The target is sporulation protein YabP from Eubacteriales, possibly a single domain of it.

Target sequence: MGFLEKLIRKKAPNGATAKRSRAMELHGQAIKYVTERVDENDNVVGRGGSISVRNGELLLFSSDKILLRADIASLDASYLLSGDGVVLTAPNLEEEGKERRYVAYFVYYRK

Starting nanobody (both chains are numbered sequentially, not by an antibody scheme): QVQLQESGGGLVQPGGSLRLSCAASGTTDSLDFMGWYRQAPGKERELVASIFVGDNTFYAESVEGRFTISRDNVKNTLYLQMNSLKPEDTAMYYCRDLLTKSWGQGTQVTVSS

Computed backbone of the complex, before any changes:
Amino acid sequence: MGFLEKLIRKKAPNGATAKRSRAMELHGQAIKYVTERVDENDNVVGRGGSISVRNGELLLFSSDKILLRADIASLDASYLLSGDGVVLTAPNLEEEGKERRYVAYFVYYRK
Amino acid sequence: QVQLQESGGGLVQPGGSLRLSCAASGTTDSLDFMGWYRQAPGKERELVASIFVGDNTFYAESVEGRFTISRDNVKNTLYLQMNSLKPEDTAMYYCRDLLTKSWGQGTQVTVSS
Repeated sequence: MGFLEKLIRKKAPNGATAKRSRAMELHGQAIKYVTERVDENDNVVGRGGSISVRNGELLLFSSDKILLRADIASLDASYLLSGDGVVLTAPNLEEEGKERRYVAYFVYYRK
Repeated sequence: QVQLQESGGGLVQPGGSLRLSCAASGTTDSLDFMGWYRQAPGKERELVASIFVGDNTFYAESVEGRFTISRDNVKNTLYLQMNSLKPEDTAMYYCRDLLTKSWGQGTQVTVSS
């Protein structure tokens, strides 16, 4: 029950079909920056980027790295109430399954 | 794997322009996540610019407003247009496929009077 509960109002879907559908909504989404909450502070951990869905995985690219590679079946993707971002929570396959929670903020005027 | 070949480097006067190219070949579905890096003598390799799905971009502060990353997905070619070049832009420039972490061999850019 983290600090982000105040920012999330659309719960992540929990069925396999619904999870795939949510991930596909995010595919190709341009990202302005990514934050991670550490001890009540939101730290910017990447700038620019995009979300890509491939091979049953969601990838969050930012700056020059893959910040999150997540099996969609284990992914919680919850839009912010503002509509300008998404909270992504998953075991990060780039880090041998370490649980990660990132907020990815969308670029204005995206398609 | 992806194979990357840079070209377009050279000697240019301050204030001049160069366009670098990076031809990608091998197994690639797209150039969805690519970057240009540079390494000056005695310094670590640094990111110059990235391009992502949907042509969203990121630039290092030192080059923002002067450099433009772009790509041509038909030709599988990444570009770096470098304008208003300064002596501190002198470096070996590398392209990189950020998904596969593959590097090109580099092309030298020298900005000197």

Every structure and every effect on binding described here comes from computation, not from experiment.

## Trial 1: CDR1 and CDR2

The Phe33→Asn/Phe52→Trp/Thr57→Asp variant is predicted to perform far worse than its parent, the starting design. In the parent, Phe33 rests against target Phe61, Asp64 and Lys65, Phe52 covers target Gly48, Gly49 and Phe61 through Ser63, and Thr57 only grazes target Gly48. The variant cannot be placed reliably on the target. Removing one central ring while enlarging another may spoil the fit, but the three changes cannot be judged separately.

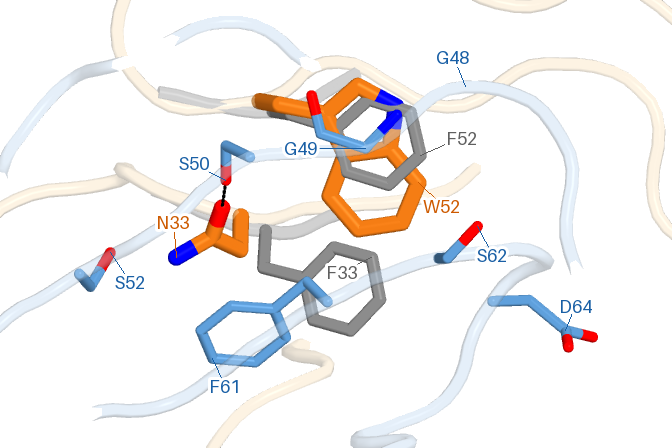
Phe52→Trp and Phe33→Asn near target Gly48, Gly49, Phe61 and Asp64, with old side chains gray, new ones orange and target residues blue. Each close-up shows one of several predicted models, with close polar atoms joined by dashes; the text follows the consensus of the predictions, so the two can differ.

## Trial 2: CDR2

Phe52→Val/Phe58→Ile greatly weakens predicted affinity, and again no dependable complex emerges. The parent's Phe52 lies over target Gly48, Gly49 and Phe61, while Phe58 meets target Arg47 and Ser63. Glycines leave backbone exposed, which a flat ring covers well. Shorter, branched side chains probably cannot span that surface.

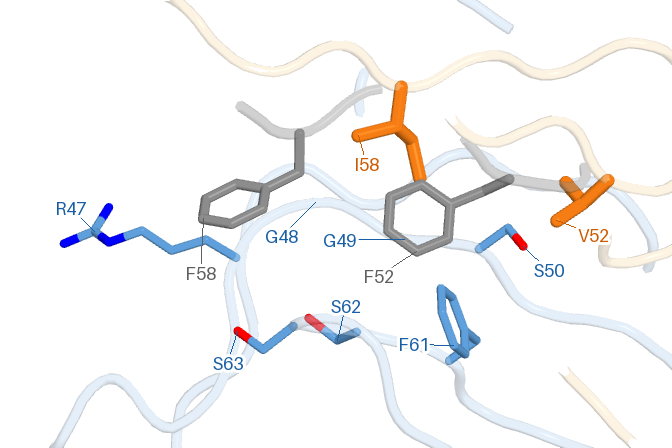
Phe52→Val and Phe58→Ile beside target Arg47, Gly48, Gly49, Phe61 and Ser63.

## Trial 3: position 50

Ser50→Lys brings essentially no change in predicted affinity, and the parent stays. The binder's serine hydrogen-bonds to the backbone of target Ser63, whereas lysine forms a salt bridge with target Asp64. The binder repositions: Tyr37 loses its hydrogen bond to Asp64, and Phe33 moves from Asp64 and Lys65 toward target Ser50 and Ser52. The gains and losses appear to cancel.

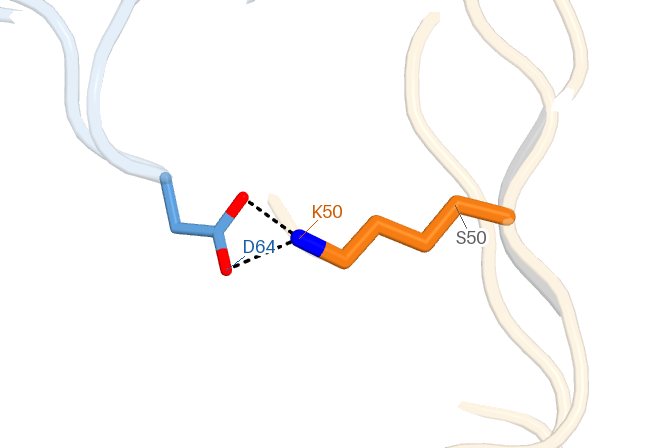
Ser50→Lys near target Asp64, with the old binder laid onto the new pose.

## Trial 4: position 28

Thr28→Glu is predicted to bind better than the parent and is carried forward. Neither side chain at this CDR1 position keeps a steady contact with the target, although the binder's Phe33 gains packing against target Ile66. Extra negative charge may suit a target rich in arginine and lysine, but the contacts do not really explain the gain.

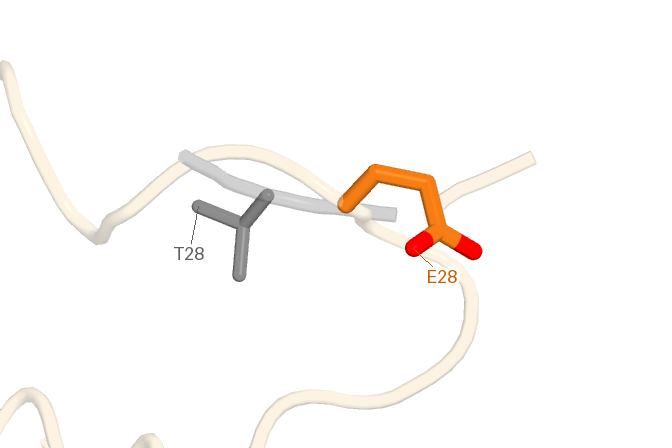
Thr28→Glu, with no target residue close enough to be drawn.

## Trial 5: position 54

Against the new parent, Gly54→Trp likely loses on binding by a wide margin. Glycine at this CDR2 position has no lasting contact, while tryptophan reaches target His27 and Gly28 in a loop. The pose changes, pulling the binder's Phe33 off target Asp64 and Lys65 and toward Ser52. Glu28 replaces Asp32 as the salt-bridge partner of target Arg54. The added ring seems to favor an orientation that suits the rest of this parent poorly.

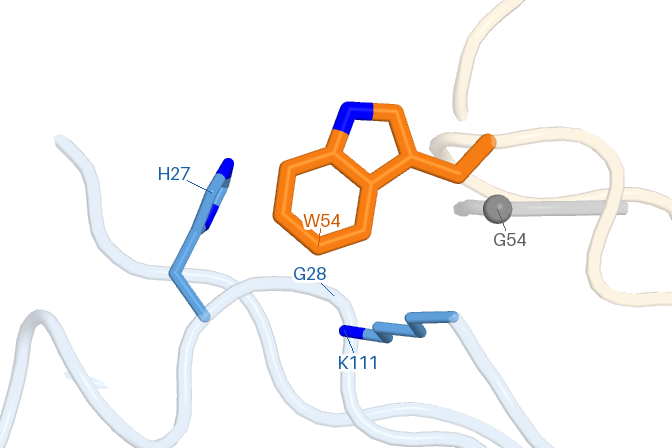
Gly54→Trp near target His27, Gly28 and Lys111.

## Trial 6: CDR2 and CDR3

Modelled binding under Phe58→Val/Leu98→Thr is severely impaired. The parent's Phe58 leans on target Arg47 and its Leu98 on target Asp64. Valine falls out of steady contact, and threonine only brushes Asp64. As the binder shifts, Tyr37 and Ser50 lose their hydrogen bonds to target Asp64 and Ser63. Shrinking both side chains plausibly removes support from this part of the interface.

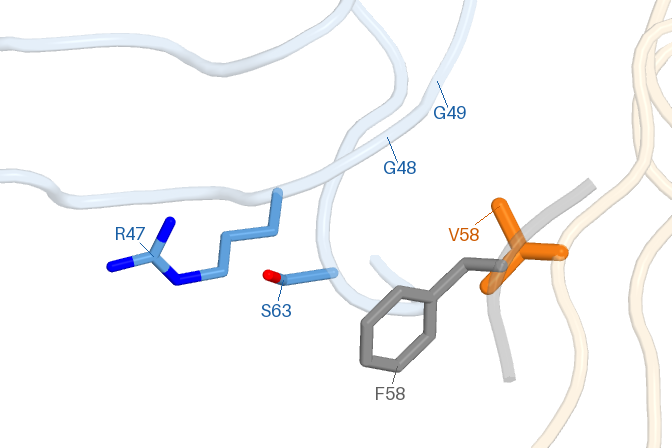
Phe58→Val beside target Arg47, Gly48, Gly49 and Ser63.

## Trial 7: positions 33 and 54

The Phe33→His/Gly54→Trp variant is predicted to perform on par with the parent and is not kept. Phe33 packs against target Phe61 and Asp64 through Ile66. Histidine keeps the Phe61 contact and hydrogen-bonds to target Ser52, while Trp54 touches target Gly28. In the altered pose, the binder's Glu28 and Asp29 take over from Asp32 at target Arg54, and the hydrogen bonds from Tyr37 and Ser50 disappear.

This variant differs from that of trial 5 only at position 33, so histidine offsets the large predicted cost of Trp54. A polar ring probably suits a pose that brings position 33 against Ser52.

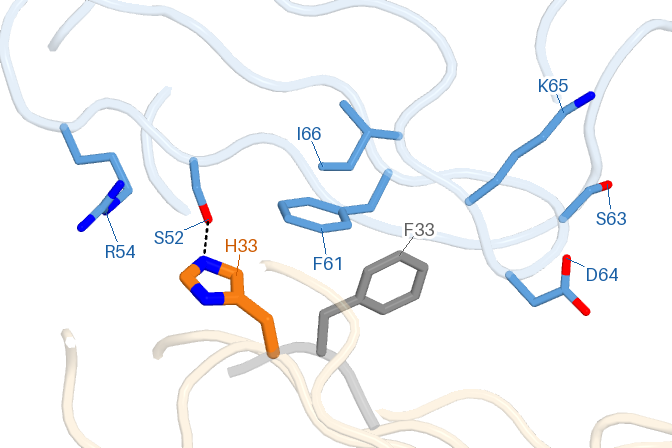
Phe33→His among target Ser52, Phe61, Asp64, Lys65 and Ile66.

## Trial 8: position 32

Asp32→Gln leaves predicted affinity about as it is, so the parent is unchanged. The CDR1 aspartate forms a salt bridge with target Arg54, whereas neutral glutamine merely skims target Ser52. The binder's Asp29 picks up the bridge, which suggests that neighboring acids in this loop can stand in for one another.

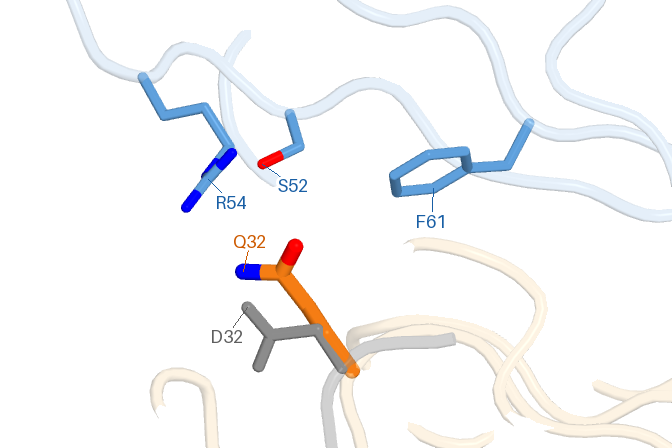
Asp32→Gln near target Ser52, Arg54 and Phe61.

## Trial 9: positions 54 and 98

Gly54→Trp/Leu98→Ile gives a large loss in predicted affinity. Trp54 again lies against target His27 and Gly28, and position 98 in CDR3 trades target Asp64 for Phe61. The binder moves much as in trial 5: Phe33 leaves target Asp64 and Lys65, and Asp32 releases target Arg54. Although Phe61 is a natural partner for isoleucine, the change does not rescue Trp54 with Phe33 in place.

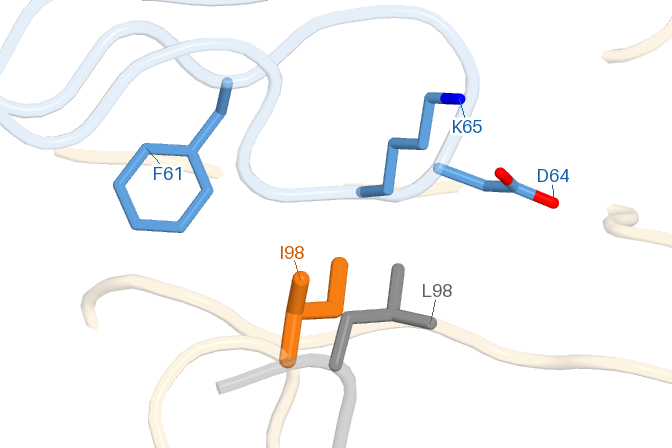
Leu98→Ile beside target Phe61, Asp64 and Lys65.

## Trial 10: CDR1 and CDR3

Compared with the parent, Ser30→Gly/Phe33→His/Leu98→Ile is computed to be better, and all three changes are carried forward. Position 30 has no steady contact before or after. His33 gives up target Asp64 through Ile66 for a hydrogen bond to target Ser52, and Ile98 moves from Asp64 to join it on target Phe61.

The pose shifts, and the binder's Glu28 and Asp29 pair with target Arg54 in place of Asp32. The hydrogen bonds from Tyr37 to target Asp64 and from Ser50 to target Ser63 are lost. Polar and greasy groups may now be better matched, though no single change can take the credit.

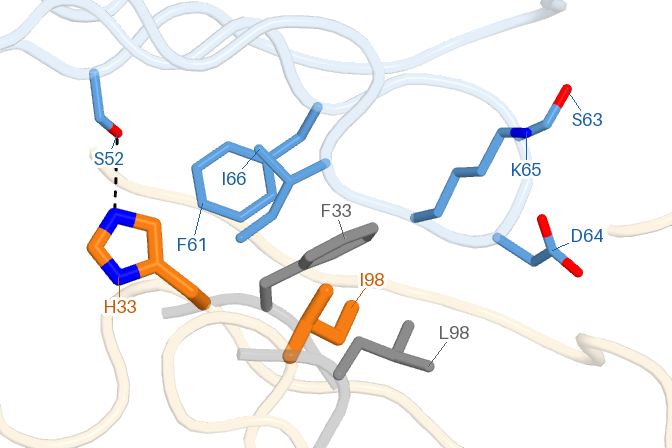
Phe33→His and Leu98→Ile around target Ser52, Phe61, Asp64 and Lys65.

## Trial 11: positions 54 and 58

Gly54→Trp/Phe58→Trp likely wins on binding and becomes the parent. Trp54 adds packing on target Gly28 where glycine offers none, and the binder's Val53 joins it. Phe58 touches target Arg47 and Gly48, while Trp58 rests on Gly48 alone.

Unlike in trials 5 and 9, Trp54 arrives without displacing the binder. The His33-containing parent may already sit so that the ring fits, in keeping with trial 7. The separate contributions of the two tryptophans are unknown.

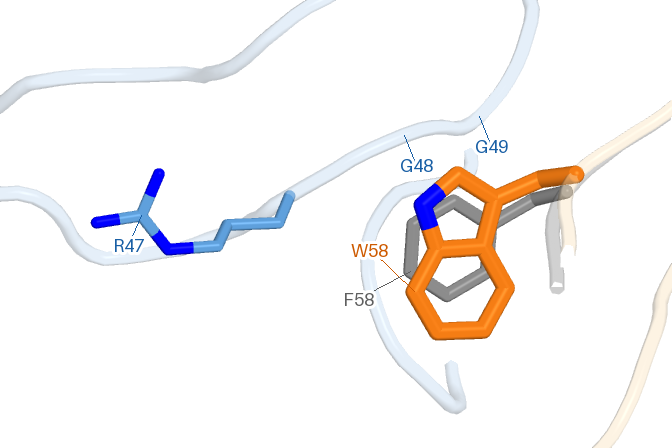
Phe58→Trp against target Arg47, Gly48 and Gly49.

## Trial 12: position 96

Binding under Arg96→Leu is predicted to be impaired. The CDR3 arginine hydrogen-bonds to the backbone of target Asp64, which leucine hardly reaches and cannot bond to with its side chain. The binder's Asn56 also loses its hydrogen bond to target Ser50. New packing between the binder's Leu47 and target Ser63 apparently does not compensate.

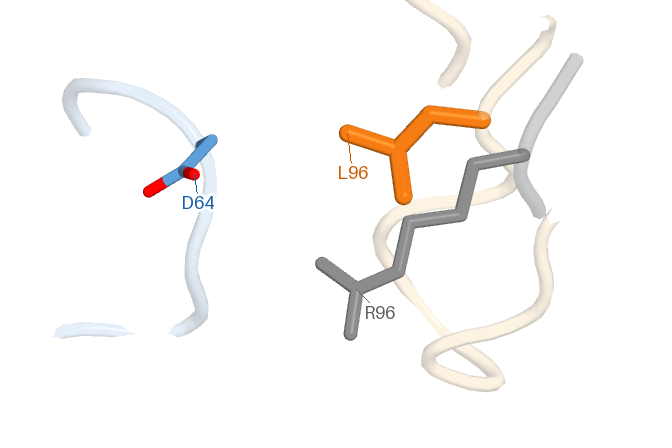
Arg96→Leu beside target Asp64.

## Trial 13: positions 52, 58 and 96

The Phe52→Leu/Trp58→Tyr/Arg96→Glu variant is expected to perform far worse than the parent, and it yields no trustworthy model of the complex. The changes remove the ring over target Gly49, Ser50 and Phe61, shrink the ring on target Gly48, and put an acid where arginine bonds to target Asp64. Lost packing and charge repulsion are both plausible causes.

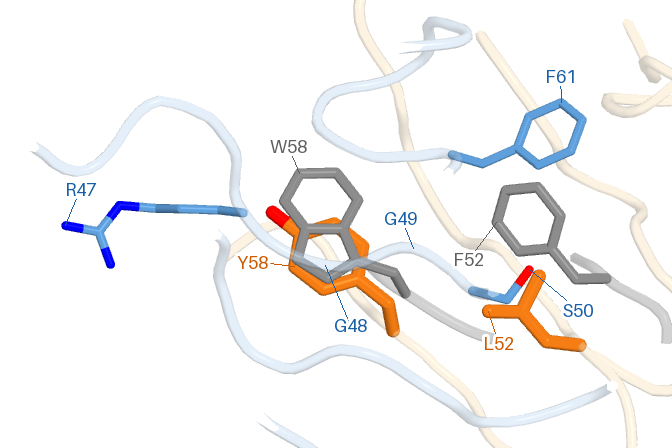
Phe52→Leu and Trp58→Tyr near target Gly48, Gly49, Ser50 and Phe61.

## Trial 14: positions 33 and 54

His33→Asp/Trp54→Gly sharply weakens predicted affinity. Like histidine, Asp33 hydrogen-bonds to target Ser52 and touches target Phe61, and it adds a salt bridge to target Arg54. However, the binder's Glu28 loses its own bridge to Arg54, Tyr37 loses its bond to the target Asp64 backbone, and Gly54 leaves target Gly28 without the tryptophan's packing. A charge next to Phe61 may be costly, but its effect cannot be separated from the loss of Trp54.

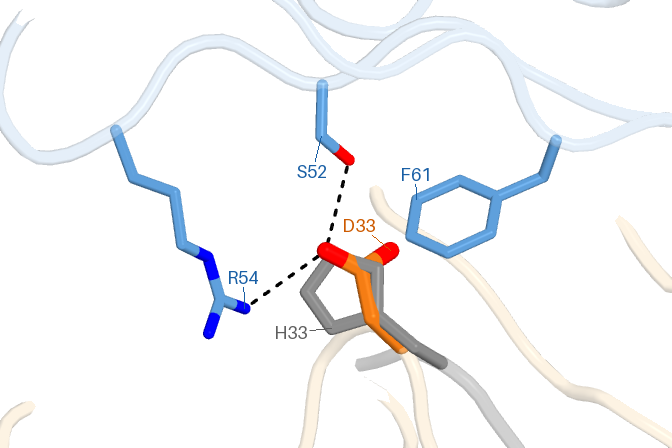
His33→Asp among target Ser52, Arg54 and Phe61.

## Trial 15: position 99

Leu99→Arg causes a large loss in predicted affinity, leaving the binder without a credible placement. The CDR3 leucine nestles against target Arg54 and Phe61. Arginine likely spoils this hydrophobic fit while bringing positive charge close to Arg54.

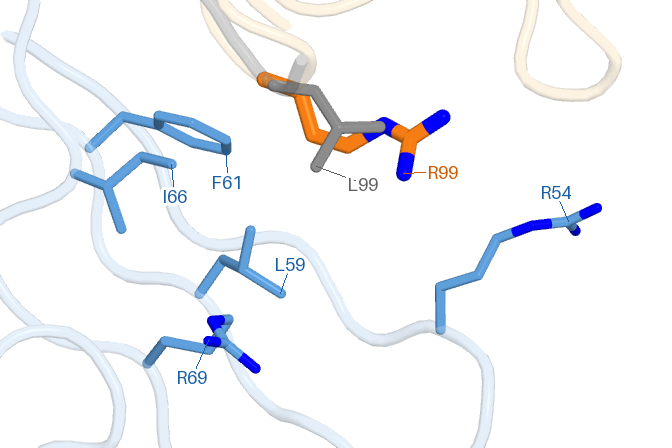
Leu99→Arg near target Arg54, Leu59, Phe61, Ile66 and Arg69.

## Trial 16: positions 33, 96 and 99

Relative to the parent, His33→Val/Arg96→Lys/Leu99→Arg is predicted to be far worse. Val33 cannot hydrogen-bond to target Ser52 and only grazes it and Phe61, while Lys96 does not keep arginine's hold on target Asp64. Arg99 leaves Phe61, bonding to Ser52 and packing against target Arg54 and Leu59.

In the rearranged complex, the binder's CDR1 backbone hydrogen-bonds to Arg54, but the salt bridges from Glu28 and Asp29 are gone. These new bonds seem a poor substitute, and Arg99 is already damaging alone in trial 15.

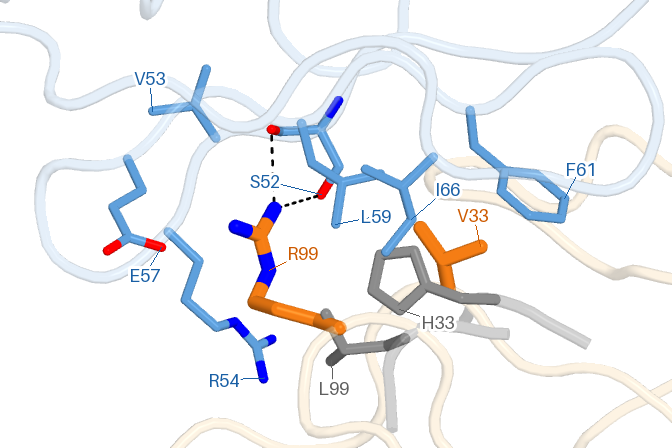
Leu99→Arg and His33→Val around target Ser52, Arg54, Leu59 and Phe61.

## Final design

The best design is that of trial 11, carrying Thr28→Glu/Ser30→Gly/Phe33→His/Gly54→Trp/Phe58→Trp/Leu98→Ile. It is predicted to bind far better than the start, with a confidently modelled interface.

Final sequence: QVQLQESGGGLVQPGGSLRLSCAASGTEDGLDHMGWYRQAPGKERELVASIFVWDNTWYAESVEGRFTISRDNVKNTLYLQMNSLKPEDTAMYYCRDILTKSWGQGTQVTVSS

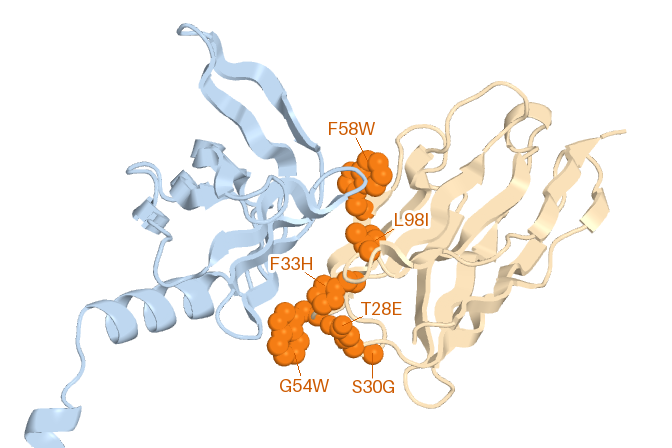
The final complex, with the target pale blue, the binder pale orange and side chains that differ from the start as orange spheres.

## What the target wants

The predictions favor a binder that surrounds target Phe61 with Phe52, Ile98 and Leu99, plus a polar ring, His33, that also bonds to target Ser52. They favor aromatics over the target's glycines: Phe52 on Gly49, Trp58 on Gly48 and Trp54 on Gly28. Trp54 depends on context, faring badly with Phe33 and appearing in a predicted gain only alongside His33.

Around this core, the favored design offers CDR1 acids, Glu28 and Asp29, to target Arg54, and Lys101 to target Glu94. The binder's Arg96 and Tyr37 hydrogen-bond to the backbone of target Asp64, and its Asn56 to target Ser50.

The predictions argue most directly against arginine at binder position 99 and leucine at 96. Replacing Phe52 or shrinking the ring at 58 also looks unfavorable, though both are tested only alongside other changes. An added salt bridge is no guarantee of a predicted gain, since those from Lys50 and Asp33 come with contacts lost elsewhere.